# Tuning a minibinder against a Flammeovirga DUF1851 protein

The target is a DUF1851 domain-containing protein from Flammeovirga, possibly just one domain of it.

Target sequence: MNNFLANFELTHIDTDYKHEYTKQGQEGIKPLAHINQVLEKYGGSIIENGFFRIHTFGSSIFWLKEIVSFFKIETVTFIPFAYDFYGRQYASNVNDDTITMFDPSDGEKYFLDNMPISEFFNEFVVENREEPCGYSDFKSLSNLYGEILRSSDCLGFKKLLFLGGEDELENLEVQDMEMYWELNKQLKHQTDV

Starting binder, a 63-residue minibinder: MTMDELADEVAEERGGVPQAIVLFFAAHVIRAEIGAEDPDDLTDDEAERLRARLEEFVDELNS

The site includes a largely hydrophobic stretch of the target formed by Leu32, Leu39, Phe57, Ile61 and Ile79, along with Val76, Thr77 and Val94 in loops. The starting binder lays its second helix across this surface, while its third helix meets target Lys65. All structures and binding effects described here are computed, and none has been measured.

Each candidate is made from the best design so far, the incumbent, and compared with it.

## 1. Pro18 to Ala

Mutating binder Pro18 to Ala, in the loop before the second helix, raises computed binding. Proline rests against target Val76 and Val94. Alanine touches target Thr77 and forms a backbone-to-backbone hydrogen bond with Val76, as binder Gly16 now does too. Binder Val17 also settles against Val76, and binder Ile21 reaches target Phe78.

Proline has no backbone NH and restricts the chain's shape, so replacing it plausibly lets this loop pair with the target's backbone. This candidate becomes the incumbent.

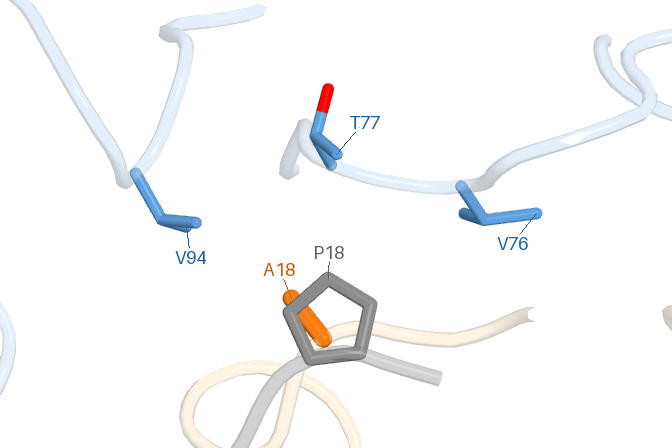
Pro18 to Ala, with the old side chain in gray, the new one in orange, and target Val76, Thr77 and Val94 in blue. Each close-up shows one of several predicted models, with close polar atoms joined by dashes; the text follows the consensus of the predictions, so the two can differ.

## 2. Phe24 to Leu

With Phe24 to Leu, in the binder's second helix, the candidate comes out far behind in the prediction. The phenylalanine touches target Leu39, Phe57, Ile61 and Ile79. Leucine keeps Phe57 and Ile79 and picks up Leu32, but lets go of Leu39 and Ile61. Binder His28 loses Ile61 too. A smaller aliphatic group probably cannot span this patch as the ring does.

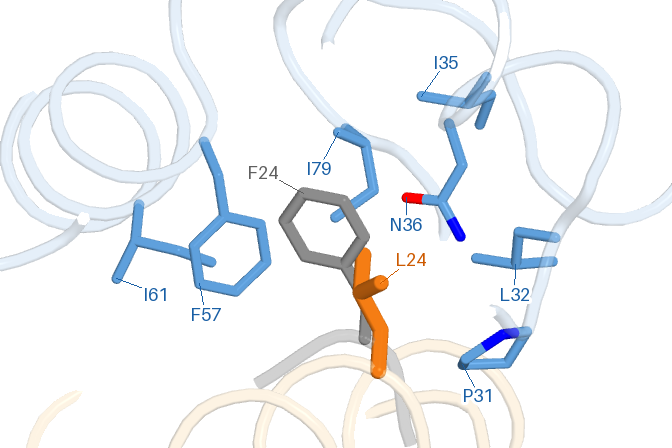
Phe24 to Leu among target Leu32, Phe57, Ile61 and Ile79.

## 3. Phe24 to Ile

Binder Phe24 to Ile is predicted to bind much more weakly. The variant cannot be placed reliably on the target, so its contacts are unknown. Isoleucine is hydrophobic but shorter than phenylalanine, which again suggests that size and shape matter here.

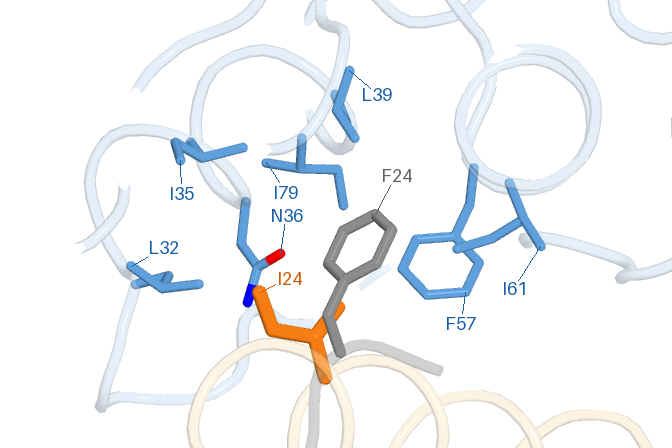
Phe24 to Ile with target Leu39, Phe57, Ile61 and Ile79.

## 4. Leu61 to Tyr

For Leu61 to Tyr, in the binder's third helix, computed binding drops sharply. Leucine sits against target Leu64, Lys65 and Val68, whereas the tyrosine variant has no dependable bound arrangement. A larger, rigid ring with a polar tip may not fit against this target helix.

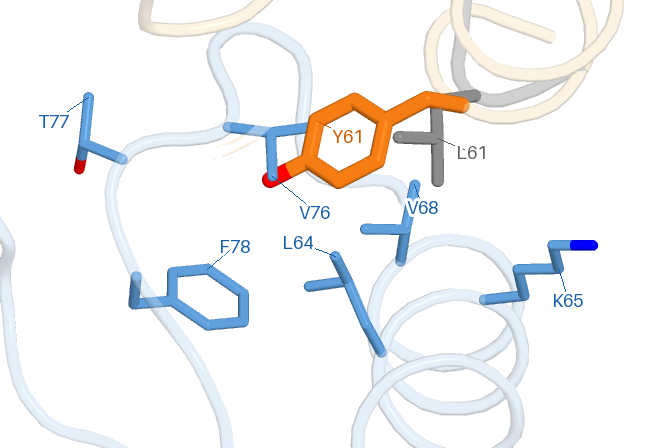
Leu61 to Tyr laid onto the earlier pose, near target Leu64, Lys65 and Val68.

## 5. Leu23 to Ile and Phe24 to Leu

Combining Leu23 to Ile with Phe24 to Leu in the binder's second helix leaves the candidate behind in the prediction. Binder Leu23 leans on target Pro31, while isoleucine only grazes target Ile29. Leucine at 24 again misses target Leu39 and Ile61, and binder Ala27 loses Pro31. The setback is smaller than with Phe24 to Leu alone, so Ile23 may compensate in part, though the contacts do not show how.

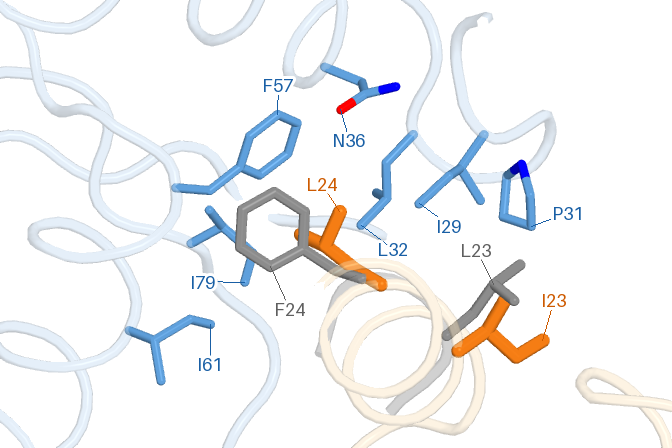
Leu23 to Ile and Phe24 to Leu beside target Ile29, Pro31, Leu32 and Phe57.

## 6. Ile21 to Lys

Ile21 to Lys, early in the binder's second helix, sends computed binding far down. Isoleucine nestles among target Val76, Thr77, Phe78, Ile79 and Val94. With lysine, the prediction settles on no trustworthy pose. The likely problem is the cost of taking a charged group out of water into mostly nonpolar surroundings.

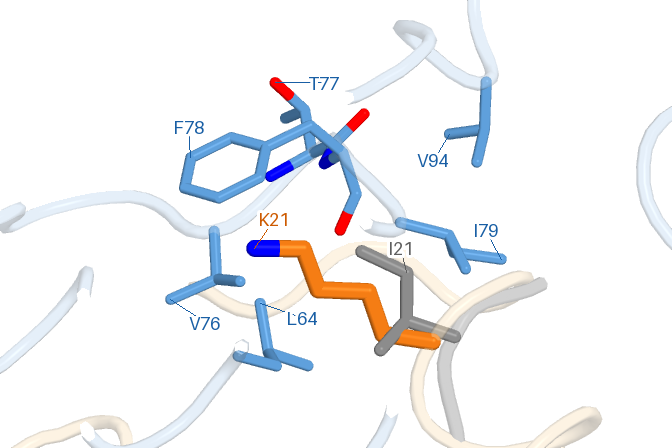
Ile21 to Lys laid onto the earlier pose, among target Val76, Thr77, Phe78, Ile79 and Val94.

## 7. Asp4 to Arg

Asp4 to Arg, in the binder's first helix, comes out ahead in the prediction. Aspartate makes no persistent contact with the target, and arginine only brushes target Ile29. Elsewhere, binder Phe24 gains target Asn36 and binder Ile30 loses Ile29.

These small changes explain little. Arginine's reach or positive charge may suit the target loop, which includes Glu27, but no salt bridge appears. The mutation joins Ala18 in the incumbent.

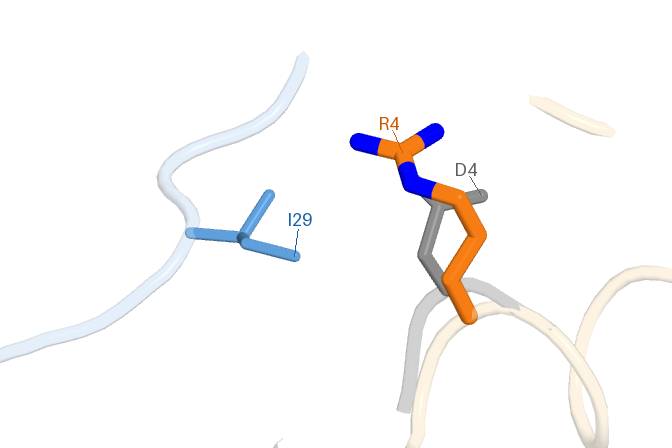
Asp4 to Arg near target Ile29.

## 8. Val17 to Leu

Changing binder Val17 to Leu puts the candidate well behind in the prediction. Valine touches target Val76 from between the hydrogen-bonding loop residues Gly16 and Ala18. The leucine variant yields no reliable placement. Valine branches close to the backbone and favors an extended chain, so leucine may support that pairing less well, or simply be too long.

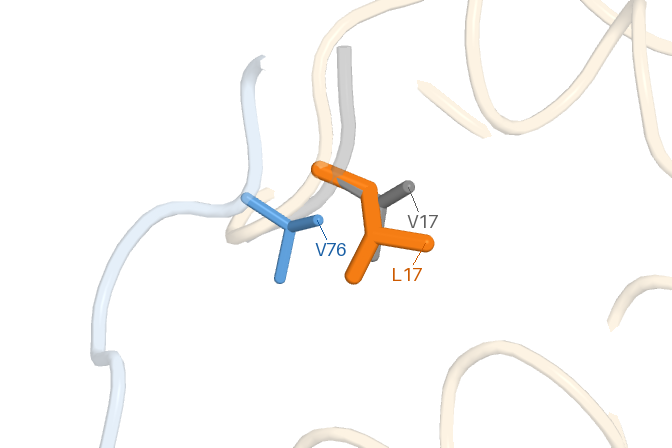
Val17 to Leu next to target Val76.

## 9. Phe25 to Arg

Phe25 to Arg, in the binder's second helix, is predicted to bind far more weakly. The ring lies against target Ile61, and how the arginine variant would sit remains uncertain. A charged side chain presumably makes a poor partner for isoleucine, and losing the ring could also disturb the binder's own packing.

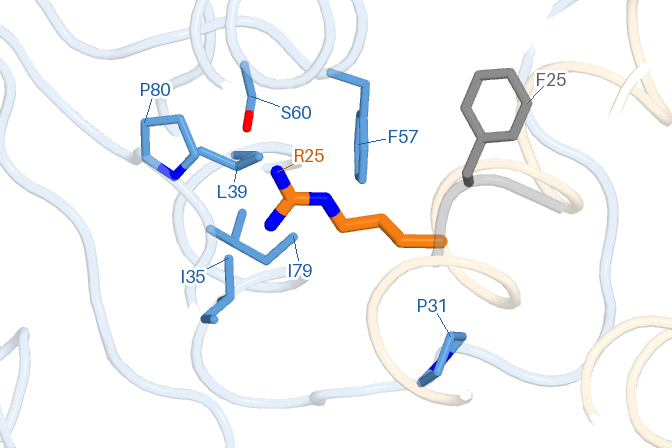
Phe25 to Arg laid onto the earlier pose, with target Leu39, Phe57, Ser60 and Ile79.

## 10. Ala27 to Glu

Computed binding goes down with Ala27 to Glu, also in the binder's second helix. Alanine touches target Pro31. Glutamate instead forms a hydrogen bond to target Asn36, and binder Ala20 loses contact with target Leu32. A new hydrogen bond need not be a net gain: here it apparently fails to repay the lost packing and the cost of partly burying a charge.

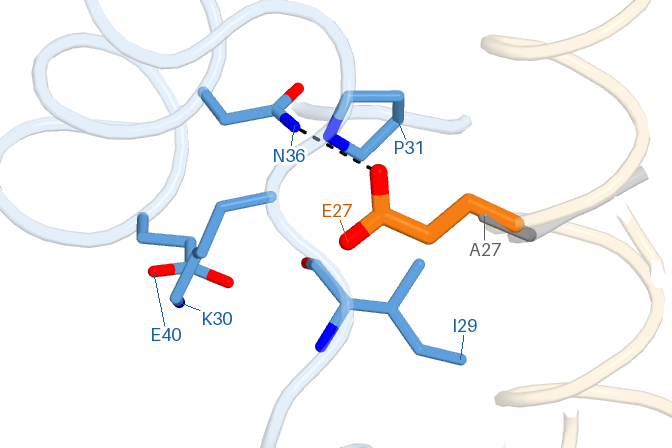
Ala27 to Glu near target Pro31, Asn36 and Glu40.

## 11. Gly35 to His

Gly35 to His, in the loop after the binder's second helix, falls far behind in the prediction. Glycine just skims target Gln26, and histidine finds no lasting partner. Binder Leu23 and Ala27 both leave target Pro31, with Leu23 moving to Ile29. Glycine allows backbone angles that other residues resist, so the damage may be indirect, through the loop's shape.

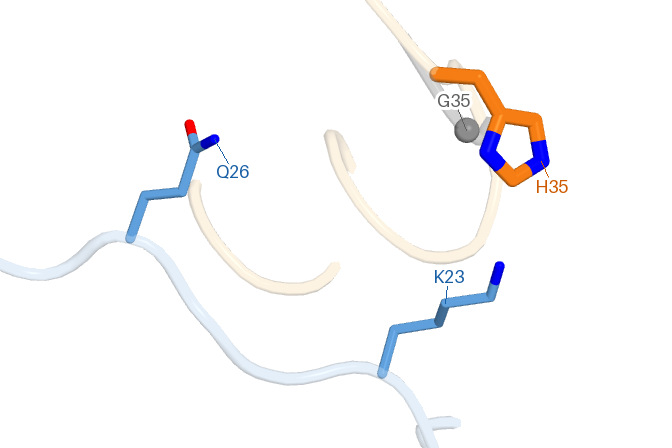
Gly35 to His near target Lys23 and Gln26.

## 12. Ile21 to Val and Pro39 to Lys

A binder carrying both Ile21 to Val and Pro39 to Lys is predicted to bind more tightly. Valine keeps target Thr77 and Val94 but gives up Val76, Phe78 and Ile79. In the loop before the binder's third helix, Pro39 has no regular partner, whereas Lys39 makes a backbone hydrogen bond to target Gln24.

The pose shifts: binder Arg4 now hydrogen-bonds to the backbone of target Glu27, and binder Leu23 and Ala27 release Pro31. A smaller nonpolar residue and a freer loop may together allow this seating, but neither mutation can be credited alone. Both enter the incumbent.

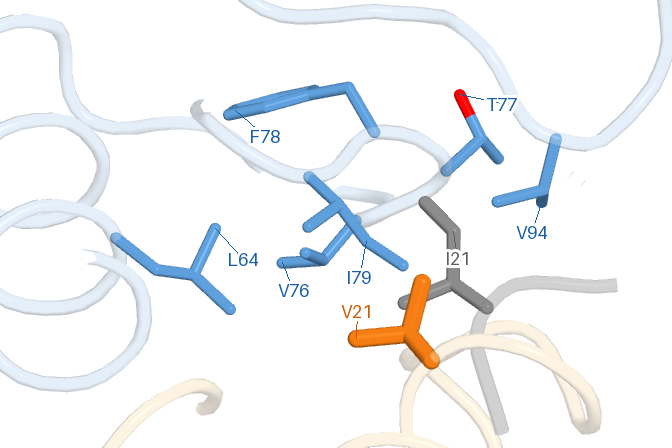
Ile21 to Val with target Val76, Thr77, Phe78, Ile79 and Val94.

## 13. Phe24 to Ser

Replacing binder Phe24 with Ser lowers computed binding greatly. In the incumbent, the ring touches target Leu32, Leu39, Phe57, Ser60, Ile61 and Ile79. Serine trades all of this for a hydrogen bond to target Asn36, and as the binder shifts, its Arg4 loses the bond to Glu27. Like leucine and isoleucine, serine seems unable to fill the ring's space.

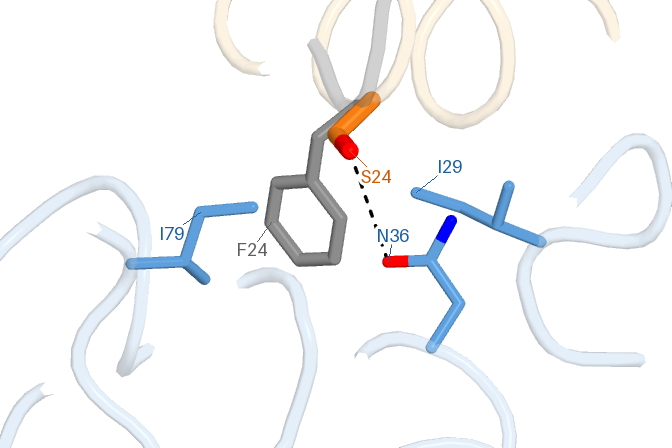
Phe24 to Ser near target Ile29, Asn36 and Ile79, with the old binder laid onto the new pose.

## 14. Gly16 to Leu and Ala18 to Gly

Gly16 to Leu together with Ala18 to Gly, in the binder's first loop, comes out far behind in the prediction. Both backbone hydrogen bonds to target Val76 disappear and the binder adopts a different pose. Leu16 has no consistent contact, and Gly18 scarcely reaches target Thr77. Leucine might block the loop's conformation, or glycine might leave it too flexible; this candidate cannot separate the two.

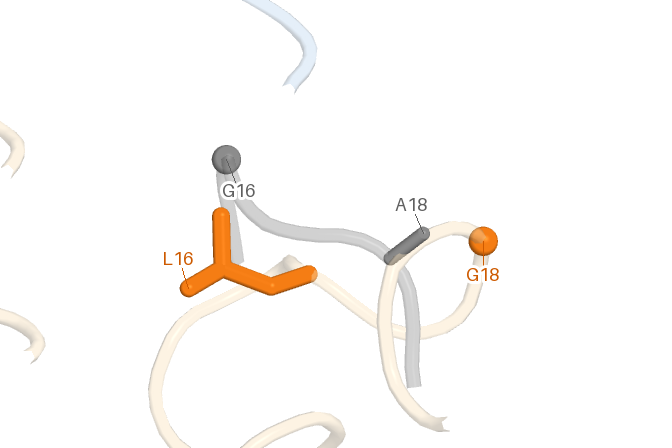
Gly16 to Leu and Ala18 to Gly, with the old binder laid onto the new pose and no target residue close enough to draw.

## 15. Arg4 to Asp

Returning binder Arg4 to Asp weakens predicted binding. Arginine now hydrogen-bonds to the backbones of target Gly25 and Glu27 and lies against Gly25 and Ile29. Aspartate retains only a faint touch on Ile29, and the pose moves. Being short and negatively charged, it probably cannot replace arginine as a donor to backbone carbonyls. The result agrees with candidate 7, and Arg4 stays.

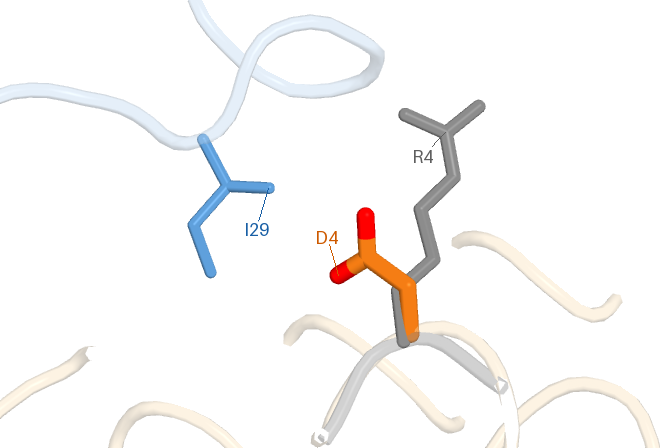
Arg4 to Asp near target Ile29.

## The resulting design

The best design overall is candidate 12, which carries Asp4 to Arg, Pro18 to Ala, Ile21 to Val and Pro39 to Lys. It comes out far ahead of the starting binder in the prediction, with a confidently modelled interface.

Final sequence: MTMRELADEVAEERGGVAQAVVLFFAAHVIRAEIGAEDKDDLTDDEAERLRARLEEFVDELNS

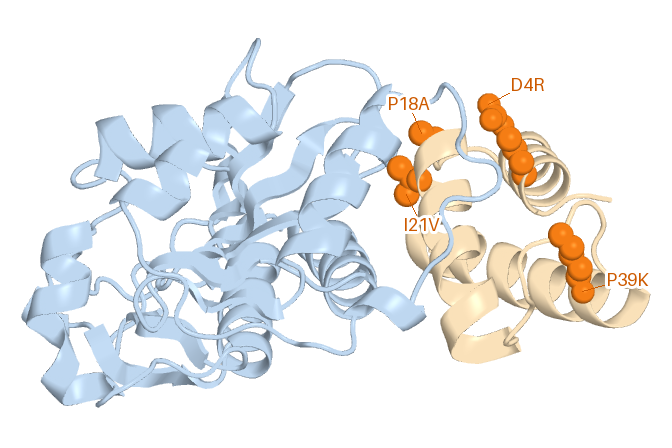
The whole final complex, with the target in pale blue, the binder in pale orange and side chains that differ from the start as orange spheres.

## What this target wants from a binder

The predictions favor a hydrophobic center built around binder Phe24, whose ring covers the patch around target Leu39, Phe57, Ile61 and Ile79. Around it, they favor Phe25 against target Ile61, a compact nonpolar residue at binder position 21 against target Thr77 and Val94, and binder Leu61 against target Leu64 and Val68.

At the edges, the predictions favor hydrogen bonds involving backbone atoms. The binder's Gly16, Val17, Ala18 loop pairs with target Val76, and binder Arg4 reaches target Gly25 and Glu27. Binder Lys39 bonds to target Gln24, although it is tested only alongside Val21.

In the binder, the predictions argue against shrinking Phe24, placing lysine at 21, arginine at 25 or glutamate at 27, and enlarging Val17, Gly35 or Leu61. They also disfavor proline at 18 and aspartate at 4. Above all, they favor keeping the hydrophobic packing intact over trading it for an isolated hydrogen bond.